The target, bacterial D-aminoacyl-tRNA deacylase: MKALIQRVSRGSVTIDGNCVASIDRGFVVLLGIRDGDTEADAAKLAEKTADLRIFTDGNDKMNQSLRDTSGQALVISQFTLYADTRKGNRPSFVQAAAPGPAENLYNRYVTHLRDILGEEKVRTGVFRAMMTVEIINDGPVTVELSTDRPAQDPREPNTRSLDENGC

The starting design, an 86-residue minibinder: GAAEVLLGPRPGDGLILLLSAALGQFLRPEDLAAAGATIEAIDDRGRATPVRDSADLARALAHGSKLRVRQKIPGQTPETYRRENQ

The site centred on an exposed strand edge of the target, from Met131 to Asn137. The binder's third strand paired with it through backbone hydrogen bonds from Leu67, Val69, Gln71 and Ile73, while its Lys66, Arg68 and Arg70 lay over target Ile136 and Glu134. Alongside, the binder's first helix rested against target Pro140 and Thr142, and its N-terminal loop met target Val143 and Glu144. All structures and outcomes described here were computed, with none measured experimentally.

## Step 1: position 22

Ala22→Leu enlarged a residue in the binder's first helix that had no consistent contact with the target. The change was predicted to stabilize the complex and became part of the running best. The leucine packed against target Leu30, and the binder shifted, bringing its Phe26 onto target Thr85. The longer nonpolar side chain probably covered a hydrophobic patch that alanine could not reach.

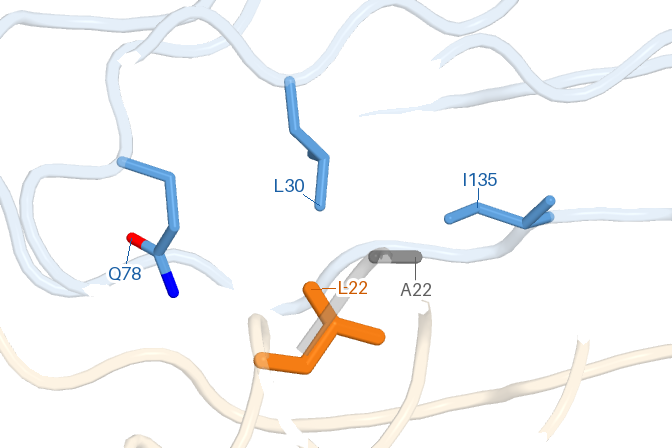
Ala22→Leu, with the old side chain gray, the new one orange and target Leu30, Gln78 and Ile135 blue, and the old binder laid onto the new pose. Here and below, any dashes link polar atoms that lie close in one sampled model; the text goes by what most predictions agree on, which may be fewer bonds.

## Step 2: position 68

Arg68→Gln shortened and neutralized a strand residue that lay against target Glu134 and Ile136. The variant came out far behind in the prediction and was dropped. It could not be placed reliably on the target, so its contacts were unknown. Arginine plausibly suited this spot by offering a long stem to the isoleucine and a positive charge near the glutamate.

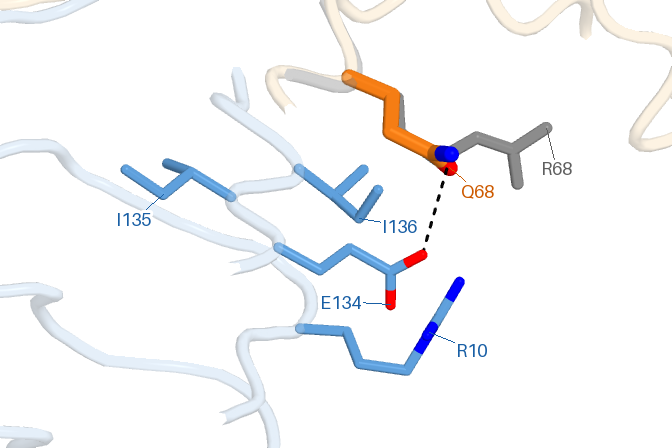
Arg68→Gln, with target Arg10, Glu134, Ile135 and Ile136.

## Step 3: positions 18, 69 and 75

Leu18→Gln + Val69→Tyr + Gly75→Tyr altered helix, strand and loop together. Leu18 had packed against target Gln6 and Ile135, Val69 had paired with the backbone of that isoleucine, and Gly75 had grazed target Arg128 through Met130. The result was expected to be a weaker binder than the running best.

Tyr69 kept the pairing and added packing on target Ile135, and Tyr75 reached target Phe127 and Arg128, but Gln18 held no stable contact. Losing the leucine may have outweighed what the rings added, although the three effects could not be separated.

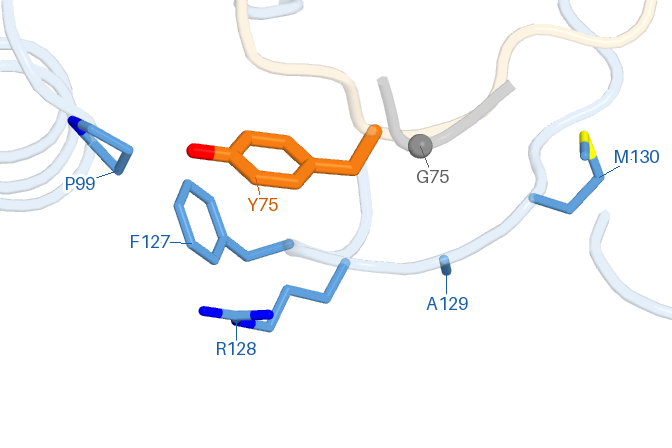
Gly75→Tyr, with target Phe127, Arg128, Ala129 and Met130.

## Step 4: positions 17, 69 and 72

Leu17→Ile + Val69→Ala + Lys72→Leu replaced residues that met target Leu4, the Ile135 backbone and Met130, respectively. The set was predicted to destabilize the complex and was not kept. Both strand positions retained their contacts, whereas Ile17 lost target Leu4. Isoleucine suits a helix less well than leucine, and alanine suits a strand less well than valine, so either could have contributed.

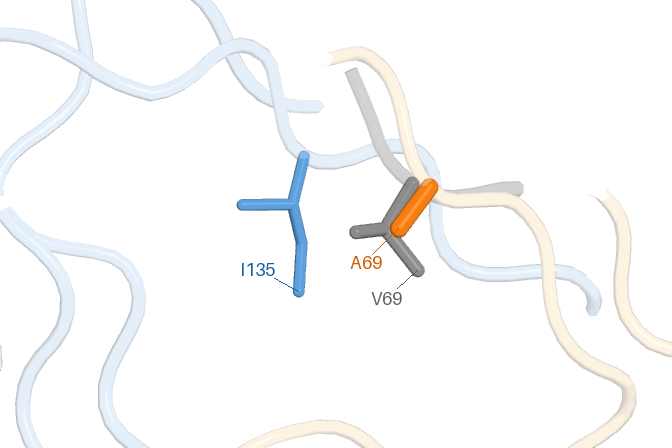
Val69→Ala beside target Ile135.

## Step 5: position 77

Thr77→Leu changed a loop residue resting on target Pro99 and Arg128. The variant came out about level, and threonine stayed. In a shifted pose, the leucine met target Phe79 and Phe93, while binder Gln76 and Tyr81 left Phe79. One set of contacts appeared to have been traded for another of similar value.

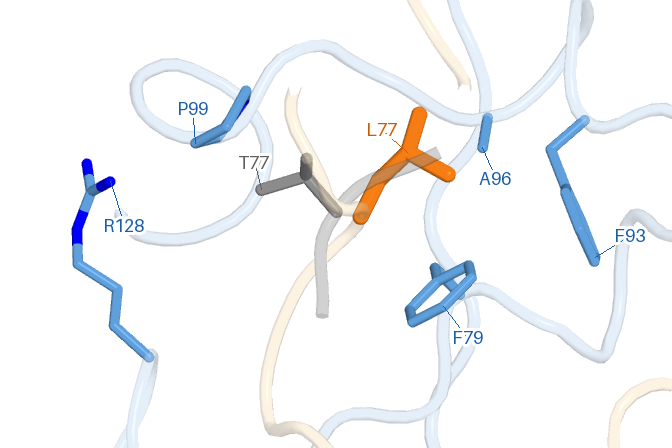
Thr77→Leu among target Phe79, Phe93, Pro99 and Arg128.

## Step 6: positions 22, 68 and 73

Before Leu22→Arg + Arg68→Glu + Ile73→Ala, the leucine touched target Leu30, the arginine target Glu134 and Ile136, and the isoleucine target Val133 and the Met131 backbone. The combination was predicted to destabilize the complex severely and was discarded. No dependable pose emerged. A charge on a hydrophobic patch, an acid beside target Glu134 and lost packing were all plausible causes.

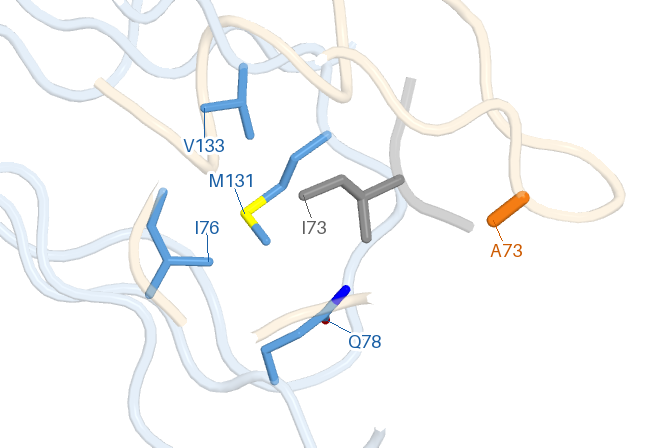
Ile73→Ala, with target Ile76, Gln78, Met131 and Val133, the variant laid onto the earlier pose.

## Step 7: positions 2, 7 and 73

Ala2→Arg + Leu7→Arg + Ile73→Thr made three positions more polar. Ala2 had no regular partner, Leu7 lay on target Val143, and Ile73 packed against target Val133 while pairing with Met131. This variant came out ahead in the prediction, and all three changes were carried forward.

Arg2 reached target Pro150, while Arg7 made no lasting contact. Thr73 kept the strand pairing and added a side-chain hydrogen bond to the backbone of target Met131. Binder Leu18 and Leu22 also gained packing on target Leu30 and Val133, respectively. Threonine's strand-friendly branching and hydroxyl may have helped, but no change was tested alone.

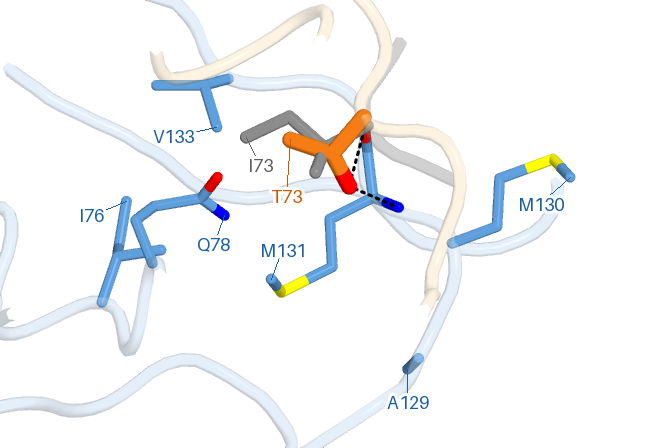
Ile73→Thr, with target Gln78, Met130, Met131 and Val133.

## Step 8: position 26

Phe26→Arg put a charged side chain where a loop phenylalanine had leaned on target Thr85. Predicted stability was essentially unchanged, so the running best stood. The arginine still packed against that threonine and also hydrogen-bonded to it. At a probably exposed position, such a bond may be worth little more than the bonds to water it replaces.

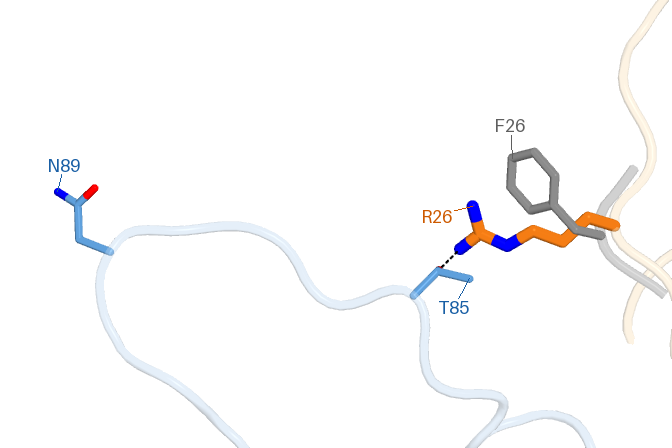
Phe26→Arg near target Thr85 and Asn89.

## Step 9: position 21

Ala21→Asn altered a helix residue whose backbone hydrogen-bonded to target Thr80. The prediction put it behind the running best. Asparagine kept that bond and added contacts with target Leu4, Gln78 and Leu81, while binder Val69 lost its packing on target Ile135. The added contacts did not explain the result, though partly burying a polar amide may have cost more than they returned.

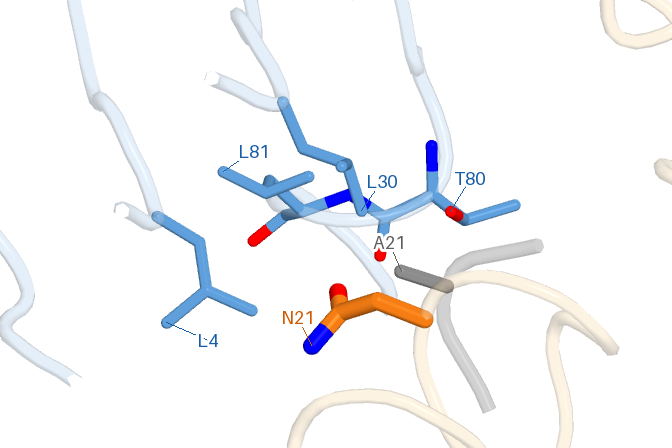
Ala21→Asn, with target Leu4, Leu30, Thr80 and Leu81.

## Step 10: position 14

Gly14→Gln added a side chain where the first helix only brushed target Gln6 and Thr142. The variant was expected to be a much weaker binder, and glycine stayed. The glutamine packed against target Thr142 and bonded to its backbone, but binder Leu18 and Val69 lost packing on target Leu30 and Ile135. Glycine probably let the helix sit close enough for other residues to pack well.

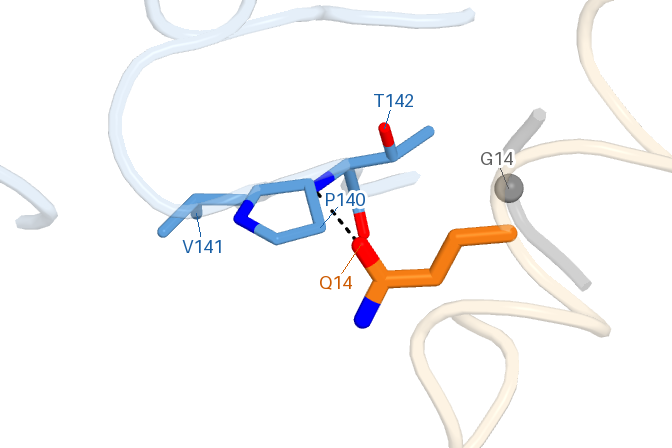
Gly14→Gln beside target Pro140, Val141 and Thr142.

## Step 11: positions 14, 71 and 82

Gly14→Lys + Gln71→Phe + Arg82→Phe replaced the same glycine, a glutamine paired with the backbone of target Val133, and an arginine that skimmed target Phe93. Together they were predicted to destabilize the complex, and none was retained. Phe71 packed against target Leu30, Val133 and Ile135, while the other two found no steady partner. The binder moved and lost contacts with target Pro140, Glu144 and Leu145, suggesting that the added bulk fitted only at a cost elsewhere.

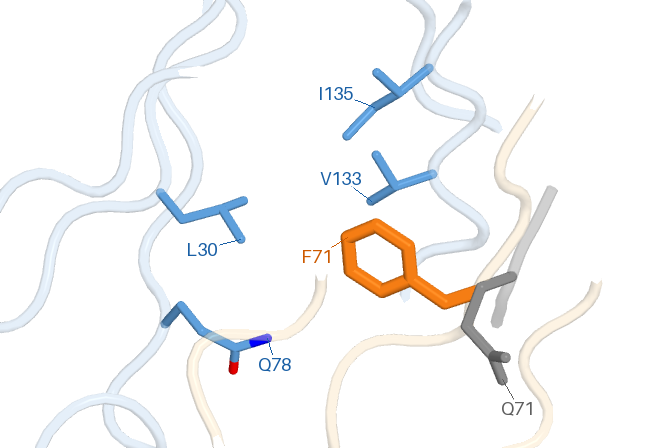
Gln71→Phe, with target Leu30, Gln78, Val133 and Ile135.

## Step 12: position 21

Ala21→Arg placed a long, charged side chain on the residue whose backbone bonded to target Thr80. In the prediction it fell far behind the running best. The arginine made only glancing contact with target Leu4, Leu81 and Glu144, the pose shifted, and the binder's N-terminal loop paired with the target in a different register. Taken with the asparagine result, this suggested that position 21 had room only for a small residue.

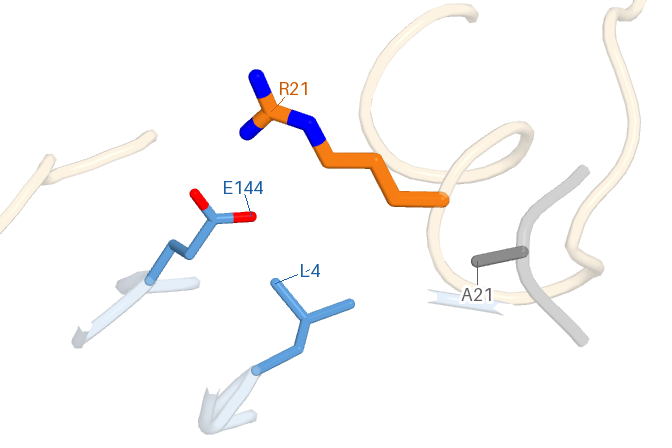
Ala21→Arg, with target Leu4 and Glu144, the old binder laid onto the new pose.

## Step 13: positions 11, 14 and 73

Pro11→Ala + Gly14→Arg + Thr73→Leu changed a proline resting on target Pro140, the glycine near target Gln6 and Thr142, and the threonine bonded to target Met131. A much weaker binder was expected, and the set was dropped. Ala11 kept its contact and Leu73 packed against target Leu30 and Val133, but Arg14 engaged nothing consistently. The binder shifted, losing contacts with target Gln6, Glu144 and Leu145. Crowding at position 14 was again a plausible contributor.

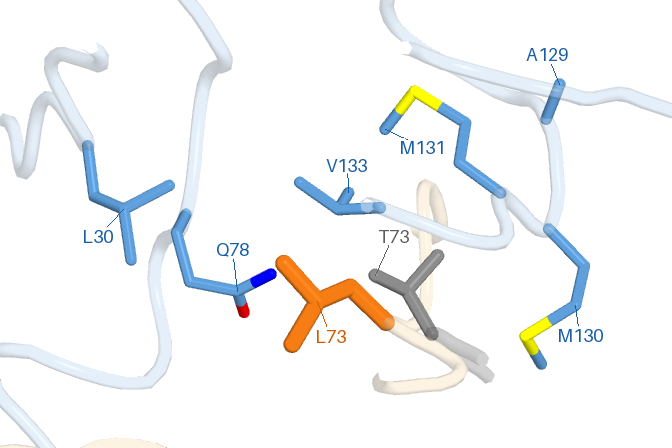
Thr73→Leu among target Leu30, Gln78, Met131 and Val133.

## Step 14: positions 68, 72 and 82

Arg68→Val + Lys72→Arg + Arg82→Lys replaced three basic residues. Arg68 had lain on target Ile136, near the like charge of target Arg10; Lys72 had lightly touched target Met131 and Thr132, and Arg82 target Phe93. The changes were predicted to destabilize the complex greatly and were not kept.

In an altered pose, Val68 met target Glu134, Arg72 met target Met130, and Lys82 sat near the positive target Arg90. Removing Arg68 was the least conservative change and a likely cause, though repulsion at Lys82 could have added to it.

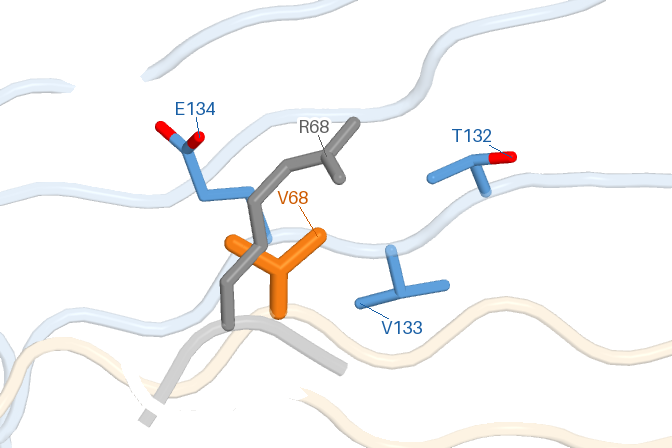
Arg68→Val, with target Thr132, Val133 and Glu134, the old binder laid onto the new pose.

## Step 15: positions 8, 18 and 68

Gly8→Ala + Leu18→Phe + Arg68→Glu affected a glycine loosely touching target Thr142 and Val143, the leucine seated on target Gln6, Leu30 and Ile135, and the arginine over target Ile136. The variant came out far behind the running best in the prediction. Its placement was too uncertain to read contacts from. The outcome matched every other replacement of Arg68, although an oversized ring at position 18 might also have mattered.

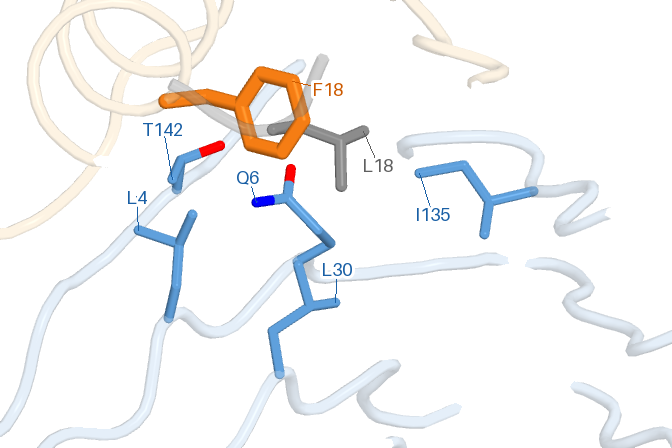
Leu18→Phe, with target Gln6, Leu30 and Ile135, the variant laid onto the earlier pose.

## Step 16: position 64

Gly64→Ala added a methyl group just before the binder's third strand, where glycine had grazed target Gly139. The variant was expected to be a stronger binder and became the running best. Alanine itself made no closer contact, but neighbouring Ser65 gained a backbone hydrogen bond with target Gly139. Farther along, binder Lys72 met target Met130, and the Thr73 side chain switched its bond from target Met131 to Gln78. A less flexible loop may have helped extend the strand pairing.

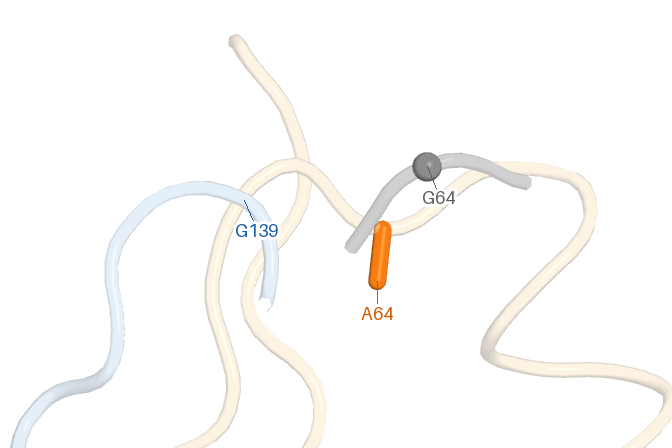
Gly64→Ala beside target Gly139.

## Step 17: position 71

Gln71→Tyr put an aromatic ring on the residue paired with the backbone of target Val133. It was predicted to destabilize the complex markedly, so glutamine stayed. The tyrosine kept the pairing, packed against that valine and hydrogen-bonded to target Gln78. However, the binder shifted, and its Pro9, Pro11 and Leu18 came off target Thr142, Pro140 and Leu30. As may have happened with phenylalanine here, the ring seemed to gain local contacts by displacing others.

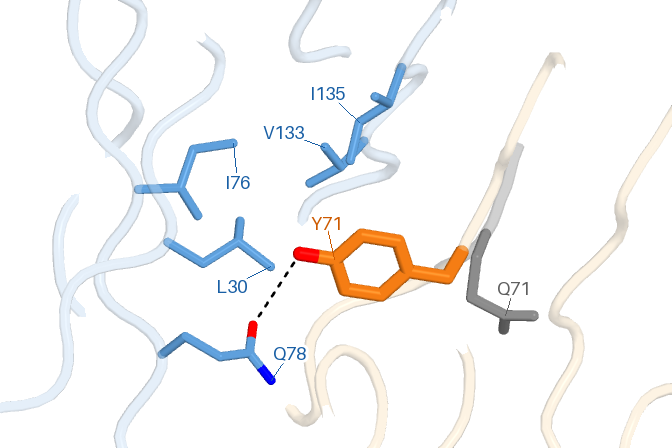
Gln71→Tyr, with target Leu30, Gln78, Val133 and Ile135.

## Step 18: position 4

Glu4→Lys reversed the charge of a loop residue that paired with the backbone of target Ser146. The variant came out neither ahead nor behind in the prediction and was not carried forward. Lysine made the same backbone bond, which suggested that the side chain's charge mattered little here.

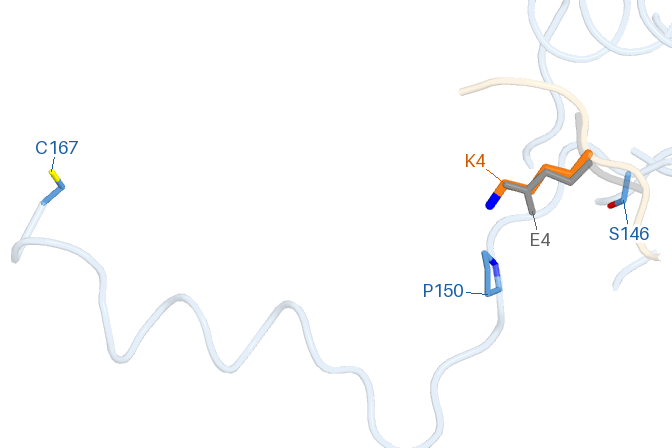
Glu4→Lys, with target Ser146, Pro150 and Cys167.

## The best design and what the target favored

The best design overall came from step 16: GRAEVLRGPRPGDGLILLLSALLGQFLRPEDLAAAGATIEAIDDRGRATPVRDSADLARALAHASKLRVRQKTPGQTPETYRRENQ

It carried Ala2→Arg + Leu7→Arg + Ala22→Leu + Gly64→Ala + Ile73→Thr. Its interface was modelled with confidence, and it was expected to be a much stronger binder than the starting design.

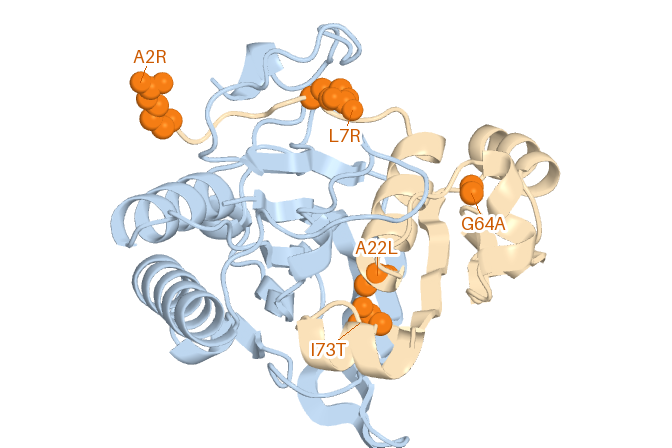
The whole final complex, with the target pale blue, the binder pale orange and the side chains that differ from the start as orange spheres.

The predictions favored a binder strand paired along target Met131 to Gly139, through the backbones of binder positions 65, 67, 69, 71 and 73, with alanine preferred over glycine at 64. The clearest side-chain requirement on that strand was Arg68, which in the best design covered target Ile136 and formed a salt bridge with target Glu134. Every variant lacking it fell far behind. Threonine at 73 fitted well, though its benefit was never separated from the arginines at 2 and 7.

In the binder's first helix, the predictions favored leucine at 22 and, on less direct evidence, at 18, together covering target Leu30, Val133 and Ile135. They also favored keeping Gly14 and Ala21 small. Binder positions 4, 26 and 77 each tolerated the one alternative tried.

The changes to avoid, by these predictions, were replacing Arg68, enlarging positions 14 or 21, and placing an aromatic ring at 71. Several such variants gained local contacts and still came out behind, so a new contact appeared worthwhile only when the helix and strand both stayed well seated.